# Designing a minibinder for a DUF1579 domain-containing protein

Target sequence: MTEQQPGLSQPKPTWTIGGLGAEKPFPDYKEKLALFGQFVGDWVIEEARYPRPHGVELRSQGEIHFGWILDGRAVQDVFMSRDPDTGRAVPVGTTVRFYDPKLDAWQSTWISPVQELVQTFIGRKIGDEIVLESKTRDGYPEKWIFSEITKNSFRWHAEETHDNGKTWILTEEMRVRRKISARPGPGQDRIS

Starting binder sequence: MREELRERLRKMQNGEGLEPKAVRDFIEDLAEAGADSEIIDAAEDVLKKHGHLAPDLIFLKMLR

This is the structural model for those sequences.
């Protein structure tokens, strides 16, 4: 018996490539999903800084693009660095994040083939910030923090401790702004 | 340490040590050693010729 079942004319899912994307959050836990859902859209990294205590600080610009995936149960971003000479943005890695109701926290996993790195964080809203906690590749406690969050901007930074939390070393900081899309307007003939 | 970086650069110029991790380690070490502009320029010329290292080329340019 082949696939001649009733109901094969199912409603088309709202996805782009094999079910990878979604247009809206999953209905359950809507308020919780908004924590990272607020970032959905396209962003310009105006400045990324990589401090070095004993060397030259690295600086760059880039892009980050957030979208709903997995039927709106997760938010994914792609982080891209921009070549300052050509203007071309090159993907560096991606993060997949989902809200875990048993933990009342987000599970957040950074994946970068470029860095040969997979790193999972537990994230919570703390005050007006979002604080993600994990350990570095070398086992040091690390935080990734979204702060100064508005509808159209945020600061992000990474810090780590090598003395059990007595001091924290800034390892990366970004200033990020939402990309304003230029669309064909209502038309040059439109009267509002 | 500068001599060691120049030797790693020469190996890269000859097609050796061009694994992504080795290149990123080189760039980190170059940053710690003061980011010598002659070494940056020469490394950029090498990495431009290797498409699989496009992210690492951008990483190198972050030193400028």
């Amino acid at each position: 018996m082949t696939e001649q079942q009733p109901g094969l004319s199912q409603p088309k899912p709202t996805w782009t490539i094999g079910g990878l994307g979604a247009e809206k959050p999953f209905p359950d836990y809507k308020e919780k999903l908004a924590l990272f859902g607020q970032f959905v859209g396209d962003w310009v990294i105006e400045e990324a800084r990589y401090p070095r205590p004993h060397g030259v600080e690295l600086r760059s610009q880039g892009e980050i693009h957030f979208g709903w995936i997995l039927d709106g149960r997760a938010v994914q971003d792609v982080f891209m660095s921009r070549d300052p000479d050509t203007g071309r943005a090159v993907p560096v890695g991606t993060t997949v994040r989902f809200y875990d109701p048993k933990l009342d926290a987000w599970q957040s996993t950074w994946i970068s083939p470029v860095q040969e790195l997979v790193q999972t964080f537990i994230g919570r809203k703390i005050g007006d910030e979002i604080v993600l906690e994990s350990k570095t590749r070398d086992g040091y406690p690390e935080k990734w923090i979204f702060s100064e969050i508005t509808k159209n901007s945020f600061r992000w930074h990474a810090e780590e401790t090598h003395d059990n939390g007595k001091t924290w070393i800034l390892t990366e900081e970004m200033r990020v702004r939402r990309k304003i899309s230029a669309r064909p307007g209502p038309g040059q003939d439109r009267i509002s | 340490m500068r001599e060691e970086l120049r030797e790693r650069l020469r190996k890269m110029q000859n097609g050796e040590g061009l694994e992504p991790k080795a290149v990123r380690d080189f760039i980190e070490d170059l940053a710690e050693a003061g980011a010598d502009s002659e070494i940056i320029d020469a490394a950029e010329d090498v990495l431009k010729k290797h498409g699989h290292l496009a992210p690492d080329l951008i990483f190198l340019k972050m030193l400028r």

Every structure and binding outcome here comes from prediction, and none has been measured.

## R24→H/I58→T

What happens when the binder takes R24→H/I58→T?

The modelled interface deteriorates, and no reliable pose emerges. Binder R24, in helix 2, only grazes target V114 and Q115, but I58, in helix 4, rests against target S81, R82, D83 and V90. A smaller, polar threonine probably fills that site poorly, though the paired mutations cannot be judged separately. The starting design remains the baseline.

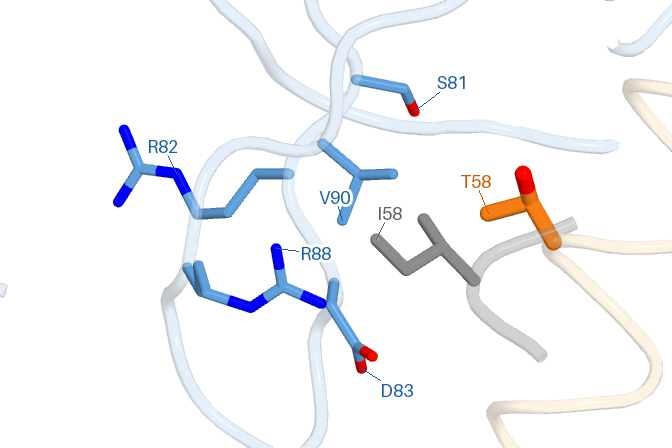
Binder I58→T beside target S81, R82, D83 and V90, with the old side chain gray, the new one orange and target residues blue. The close-ups each come from a single predicted structure, whose polar contacts are dashed; only those that persist from model to model count as bonds in the text.

## E28→A/I58→L/F59→L/L63→F

How does E28→A/I58→L/F59→L/L63→F compare with the baseline?

It is computed to be unfavorable and is dropped. Binder E28 lightly touches target R52, while F59 and L63 both lean on target L58. The three helix 4 mutations, I58→L among them, stay hydrophobic, yet the binder cannot be placed with confidence. Shape may matter as much as hydrophobicity, although losing the acid at 28 could also contribute.

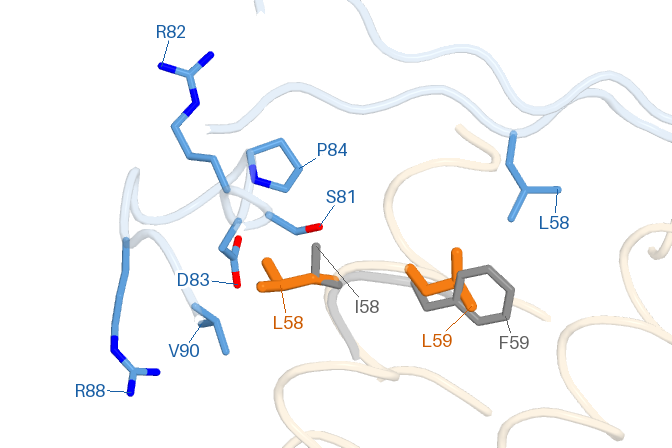
Binder I58→L/F59→L, overlaid on the earlier pose, near target L58, S81, D83 and V90.

## I27→V/S37→Q

What comes of I27→V/S37→Q?

The modelled interface improves, making this the new baseline. Neither binder position, 27 in helix 2 or 37 in helix 3, holds a steady target contact before or after. Elsewhere, the binder's terminal R64 gains a salt bridge to target D85. The effect is presumably indirect, and the contacts do not reveal which mutation causes it.

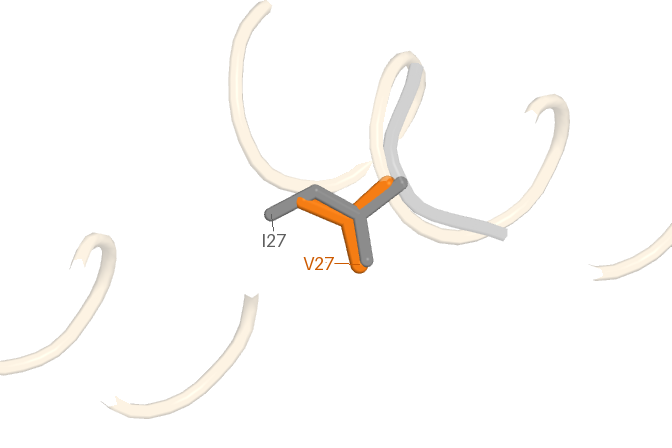
Binder I27→V, with no target residue near enough to draw.

## E28→R/K61→R

Where does E28→R/K61→R leave the design?

The modelled interface deteriorates sharply, with no dependable pose, so the baseline stands. In that baseline, binder E28 forms a salt bridge with target R52, and binder K61 touches target D83 and P84 while pairing with D83 and D85. Arginine at 28 would turn attraction into repulsion, making it the likelier culprit. Arginine at 61 keeps the charge but is bulkier, and is not tested alone.

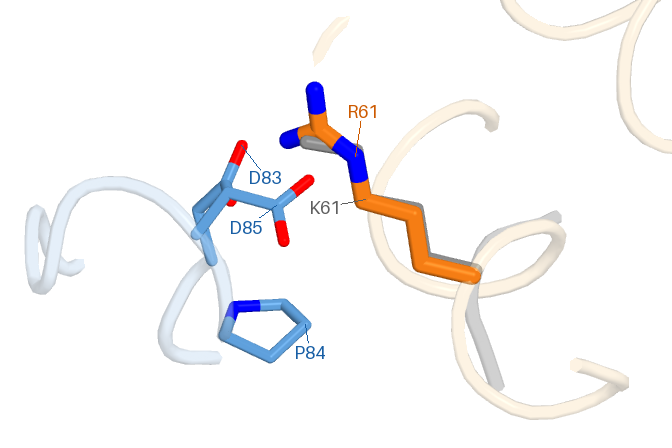
Binder K61→R, overlaid on the earlier pose, beside target D83, P84 and D85.

## E32→K

What does E32→K do?

This mutation is computed to be strongly unfavorable and is discarded. Binder E32, in helix 2, lies against H54 in a target loop, whereas the lysine variant finds no convincing placement. A positive charge may sit badly near that histidine and target R52, though E32 has no salt bridge whose loss would explain the result.

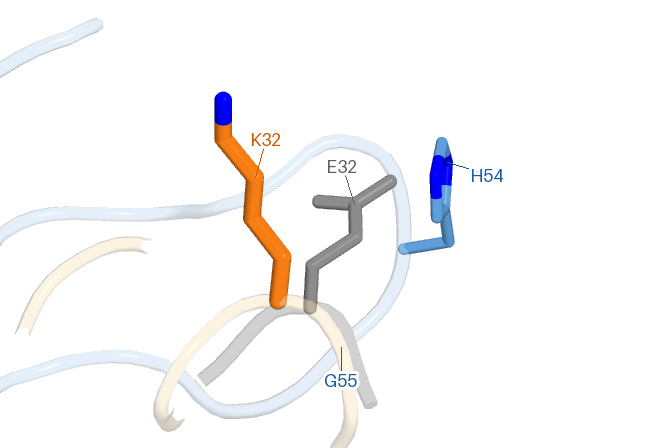
Binder E32→K, overlaid on the earlier pose, near target H54 and G55.

## A35→P

How does the binder respond to A35→P?

The mutation is computed to be favorable and joins the baseline. Position 35, in the loop after helix 2, touches target V56 as either alanine or proline. The backbone hydrogen bond between binder A31 and target V56 disappears, so that bond seems dispensable. Proline may compensate by stiffening the loop while offering the valine a nonpolar ring.

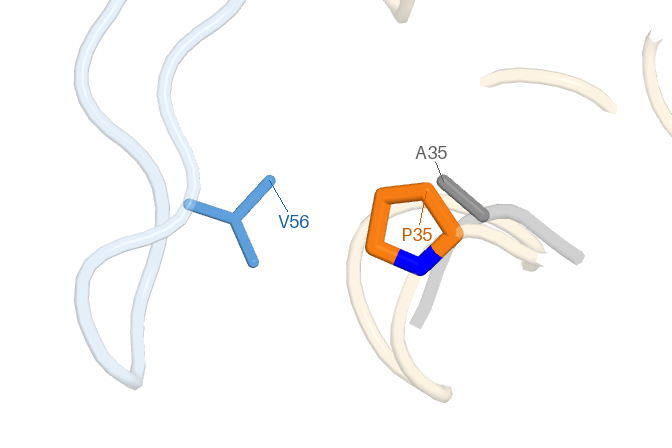
Binder A35→P beside target V56.

## E44→I/V46→A/G51→K/F59→Y

What is the effect of E44→I/V46→A/G51→K/F59→Y?

The modelled interface improves, and all four mutations are carried forward. Binder Y59 keeps phenylalanine's contact with target L58 and adds a hydrogen bond to target R52, as its hydroxyl allows. Replacing E44 in helix 3 removes a negative charge near target D85, against which binder K61 now also packs. The new I44, A46 and K51 make no lasting target contact. Both the added bond and the relieved repulsion are plausible causes, but neither is isolated.

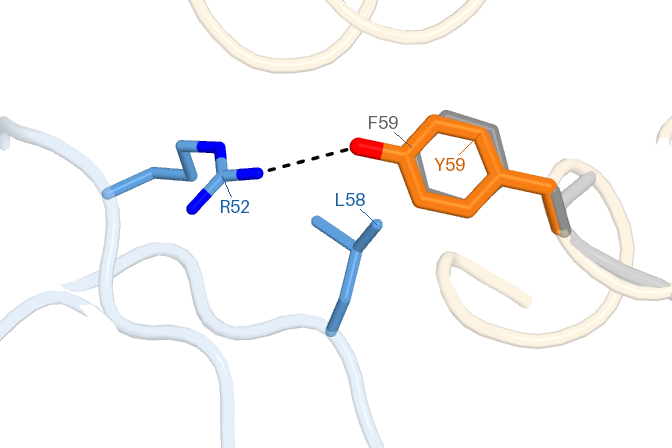
Binder F59→Y with target R52 and L58.

## P55→A/Y59→S/L63→F/R64→Q

How does P55→A/Y59→S/L63→F/R64→Q fare?

It is computed to be highly unfavorable and is not kept. The binder adopts a different pose, with A55 touching target D83 where P55 met V90 and V114. Binder S59, F63 and Q64 have no stable contacts, giving up the hydrogen bond to target R52, the packing on L58 and the salt bridge to D85. With so many anchors changed together, no single mutation can be blamed.

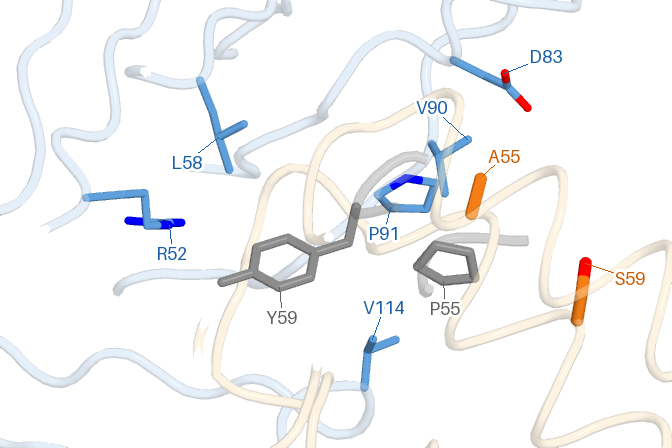
Binder P55→A/Y59→S among target R52, L58, D83, V90 and V114.

## D45→E/P55→L

What follows from D45→E/P55→L?

The modelled interface deteriorates badly, leaving the baseline unchanged. Binder position 45, in helix 3, has no steady target contact with either acid. Leucine at 55 keeps target V114 but trades V90 for V92. Further along helix 4, binder Y59 loses its hydrogen bond to target R52, and binder M62 loses its backbone hydrogen bond to target R59. A new salt bridge from binder R24 to target E116 does not make up the difference.

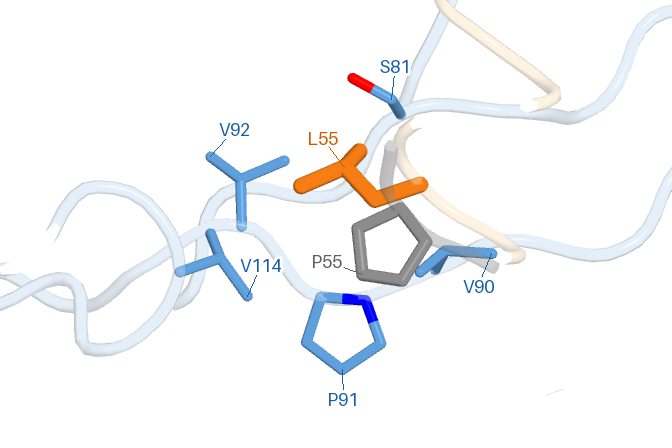
Binder P55→L near target S81, V90, V92 and V114.

## P55→L

And what about P55→L alone?

It too is computed to be strongly unfavorable and is set aside, so D45→E is not needed to explain the previous trial. Binder L55 again meets target V92 and V114, and the same two hydrogen bonds vanish, along with binder Y59's packing on target L58. The larger side chain seems to nudge helix 4 out of position.

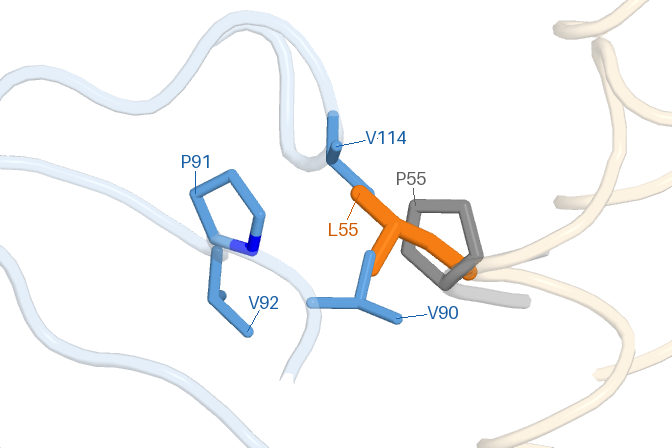
Binder P55→L beside target V90, P91, V92 and V114.

## P55→M

What does the same position make of P55→M?

The modelled interface deteriorates steeply, and proline stays. Methionine reaches target S81 and V92 in place of V90 and V114. Binder A31 regains its backbone bond to target V56, but binder Y59 loses its bond to target R52, and binder M62 leaves target Y50. Even a flexible hydrophobic chain apparently cannot reproduce the fit of proline's compact ring.

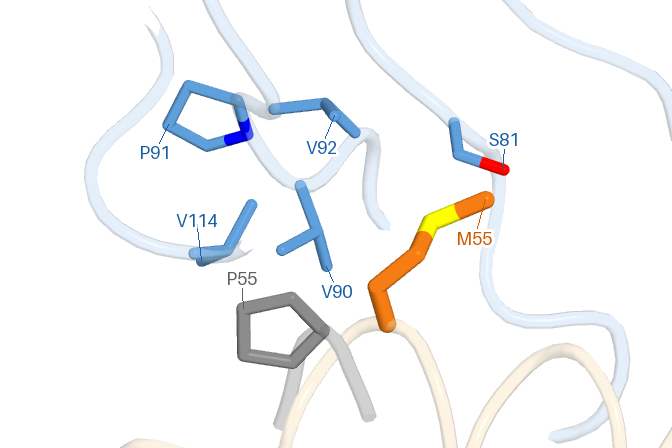
Binder P55→M near target S81, V90, V92 and V114.

## L63→F

How does L63→F perform by itself?

The mutation is computed to be very unfavorable and is dropped. Binder F63 still touches target L58, but neighboring M62 loses both its packing and its backbone bond with target R59, and the salt bridge from binder E28 to target R52 breaks. New links from binder R24 to target E116 and from binder E32 to target H54 do not compensate. The bulkier ring may lever the end of helix 4 off the target strand.

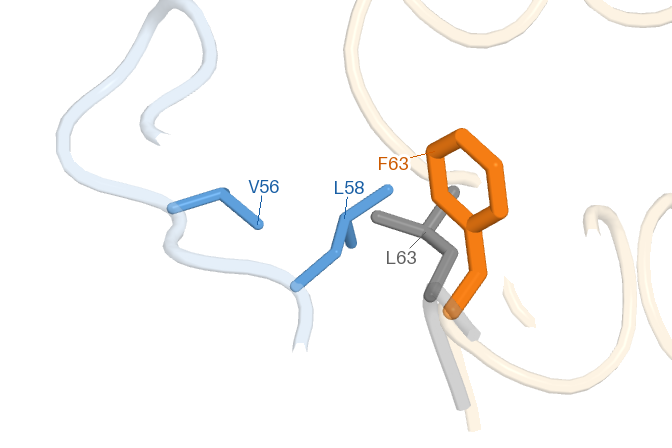
Binder L63→F beside target V56 and L58.

## D56→S

What changes with D56→S?

The modelled interface improves, and serine enters the baseline. Binder D56, in helix 4, just brushes target V114, while S56 has no steady contact. The gains appear in helix 2: binder P20 settles on target V114, and binder K21 forms a backbone hydrogen bond with V114 and rests on Q115. Removing a charge beside a hydrophobic valine may let that helix approach more closely.

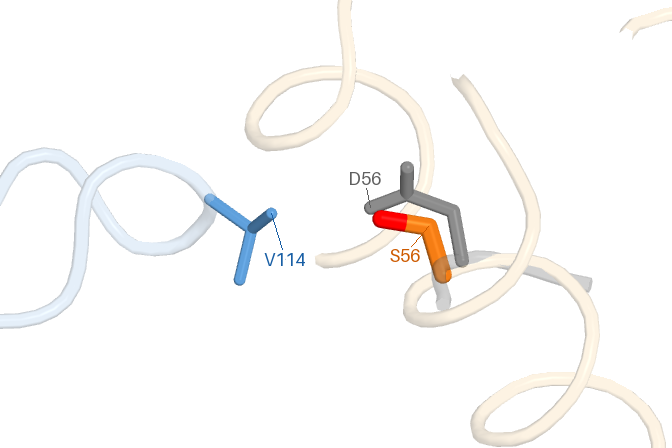
Binder D56→S near target V114.

## R24→F/E28→P/I58→V/L63→R

What results from R24→F/E28→P/I58→V/L63→R?

The modelled interface deteriorates severely, with no trustworthy pose, and the baseline holds. All four binder positions have roles there: R24 lies on target V114 and Q115, E28 pairs with R52, I58 covers the patch around V90, and L63 meets L58. Proline could distort helix 2, valine offers less surface, and arginine puts charge on a hydrophobic contact. Their separate shares are unknown.

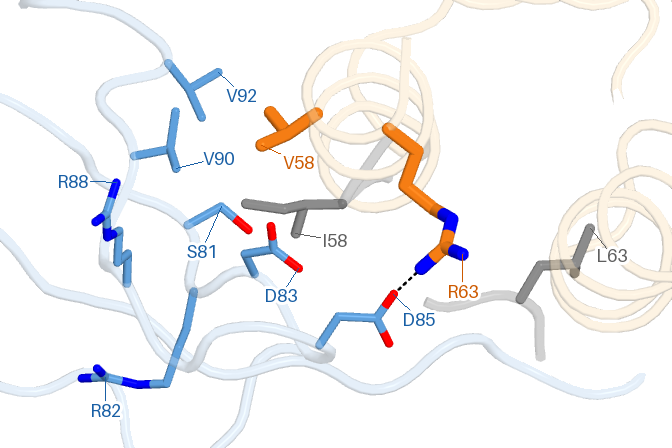
Binder I58→V/L63→R with target S81, R82, D83, D85 and V90.

## I58→R/K61→M

How does the design take I58→R/K61→M?

The pair is computed to be strongly unfavorable and is discarded, with the binder's position left uncertain. Methionine cannot form binder K61's salt bridges to target D83 and D85, and arginine puts a long, charged chain where binder I58 fits against target S81 to D83 and V90. Net charge is preserved, which suggests that placement matters, though either mutation could be responsible.

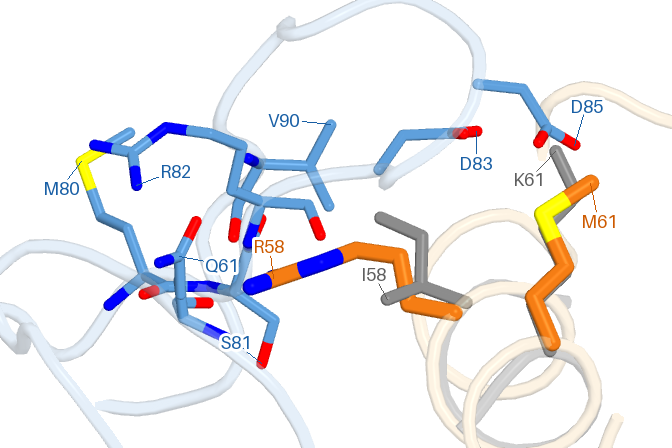
Binder I58→R/K61→M, overlaid on the earlier pose, near target S81, R82, D83, D85 and V90.

## V27→L

What does V27→L bring?

The modelled interface deteriorates greatly, so valine is retained. Binder V27 only skims target L58, yet with leucine no reliable pose remains. That slight contact does not explain the loss. Since isoleucine and valine both permit a pose, the binder's own packing may need a side chain that branches close to the backbone.

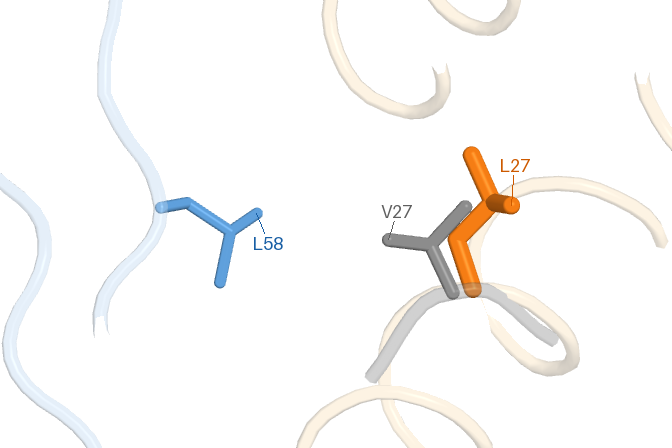
Binder V27→L, overlaid on the earlier pose, near target L58.

## K21→Y

How does K21→Y turn out?

It is computed to be highly unfavorable and is not adopted. Binder K21 bonds through its backbone to target V114 and lies along Q115 and E116, despite the like charge of target R137 nearby. Tyrosine removes that repulsion, but the pose becomes uncertain. A slender, positive chain may suit the space beside the acidic E116 better than a rigid ring does.

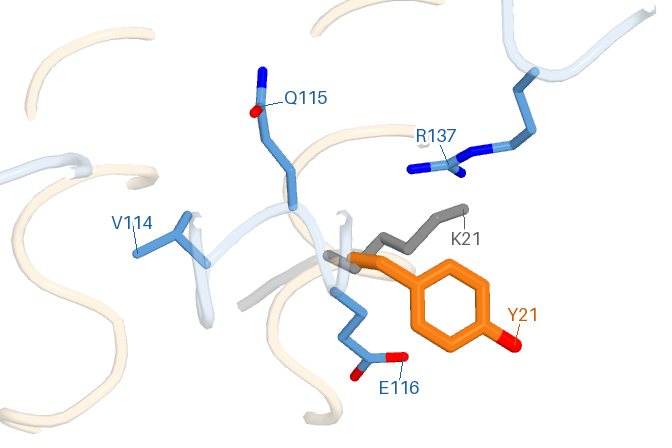
Binder K21→Y among target V114, Q115, E116 and R137.

## A31→L

What is the outcome of A31→L?

The modelled interface deteriorates markedly, and alanine stays. Binder A31, in helix 2, lightly touches target R52, V56 and L58. Leucine presses more fully on R52 and L58, but binder M62 loses its packing and backbone bond with target R59. The extra bulk probably acts as a wedge, gaining local contact at the expense of helix 4.

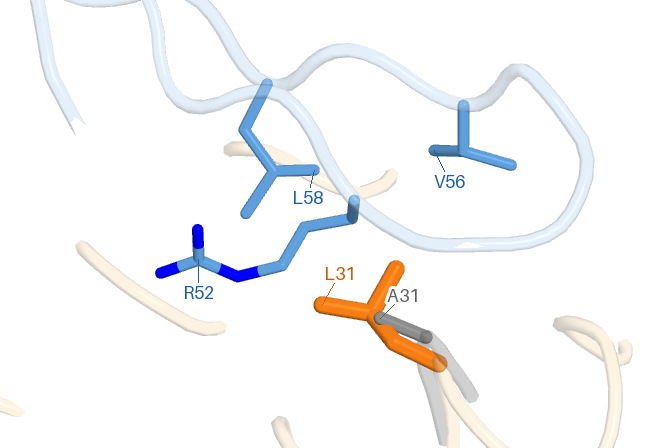
Binder A31→L beside target R52, V56 and L58.

## What the target wants

The best design is the baseline set by D56→S, carrying I27→V/A35→P/S37→Q/E44→I/V46→A/G51→K/D56→S/F59→Y. Its modelled interface is confidently placed and much improved over the start.

Final binder sequence: MREELRERLRKMQNGEGLEPKAVRDFVEDLAEAGPDQEIIDAAIDALKKHKHLAPSLIYLKMLR

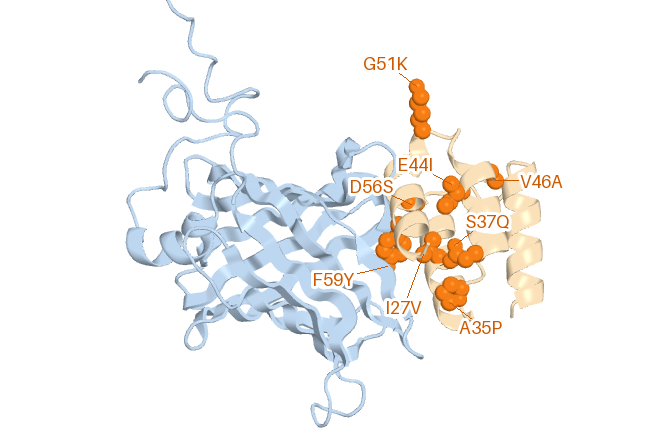
The final complex, with the target pale blue, the binder pale orange and side chains that differ from the start as orange spheres.

The predictions favor an interface carried by binder helix 4 and supported by helix 2. In helix 4, they favor a compact proline at 55 against target V90 and V114, and isoleucine at 58 against S81 to D83 and V90, although 58 is never varied alone. Tyrosine at 59 and leucine at 63 cover target L58, with the tyrosine also bonding to R52. Methionine at 62 lies on target Y50 and L58 to S60, with a backbone bond to R59.

Around this core, the favored design matches charges: binder K61 meets target D83 and D85, R64 meets D85, and E28 meets R52. Binder P20, K21 and R24 line target V114 to E116, helped by a small, neutral serine at 56, while P35 rests on target V56.

The predictions disfavor added bulk at binder 31, 55 and 63, leucine at 27, tyrosine at 21 and lysine at 32. A positive charge at 28 and an acid at 44 also look best avoided, though that evidence comes from combined mutations. Above all, they favor keeping helix 4 seated, since new contacts elsewhere repeatedly fail to offset the loss of those made by binder Y59 or M62.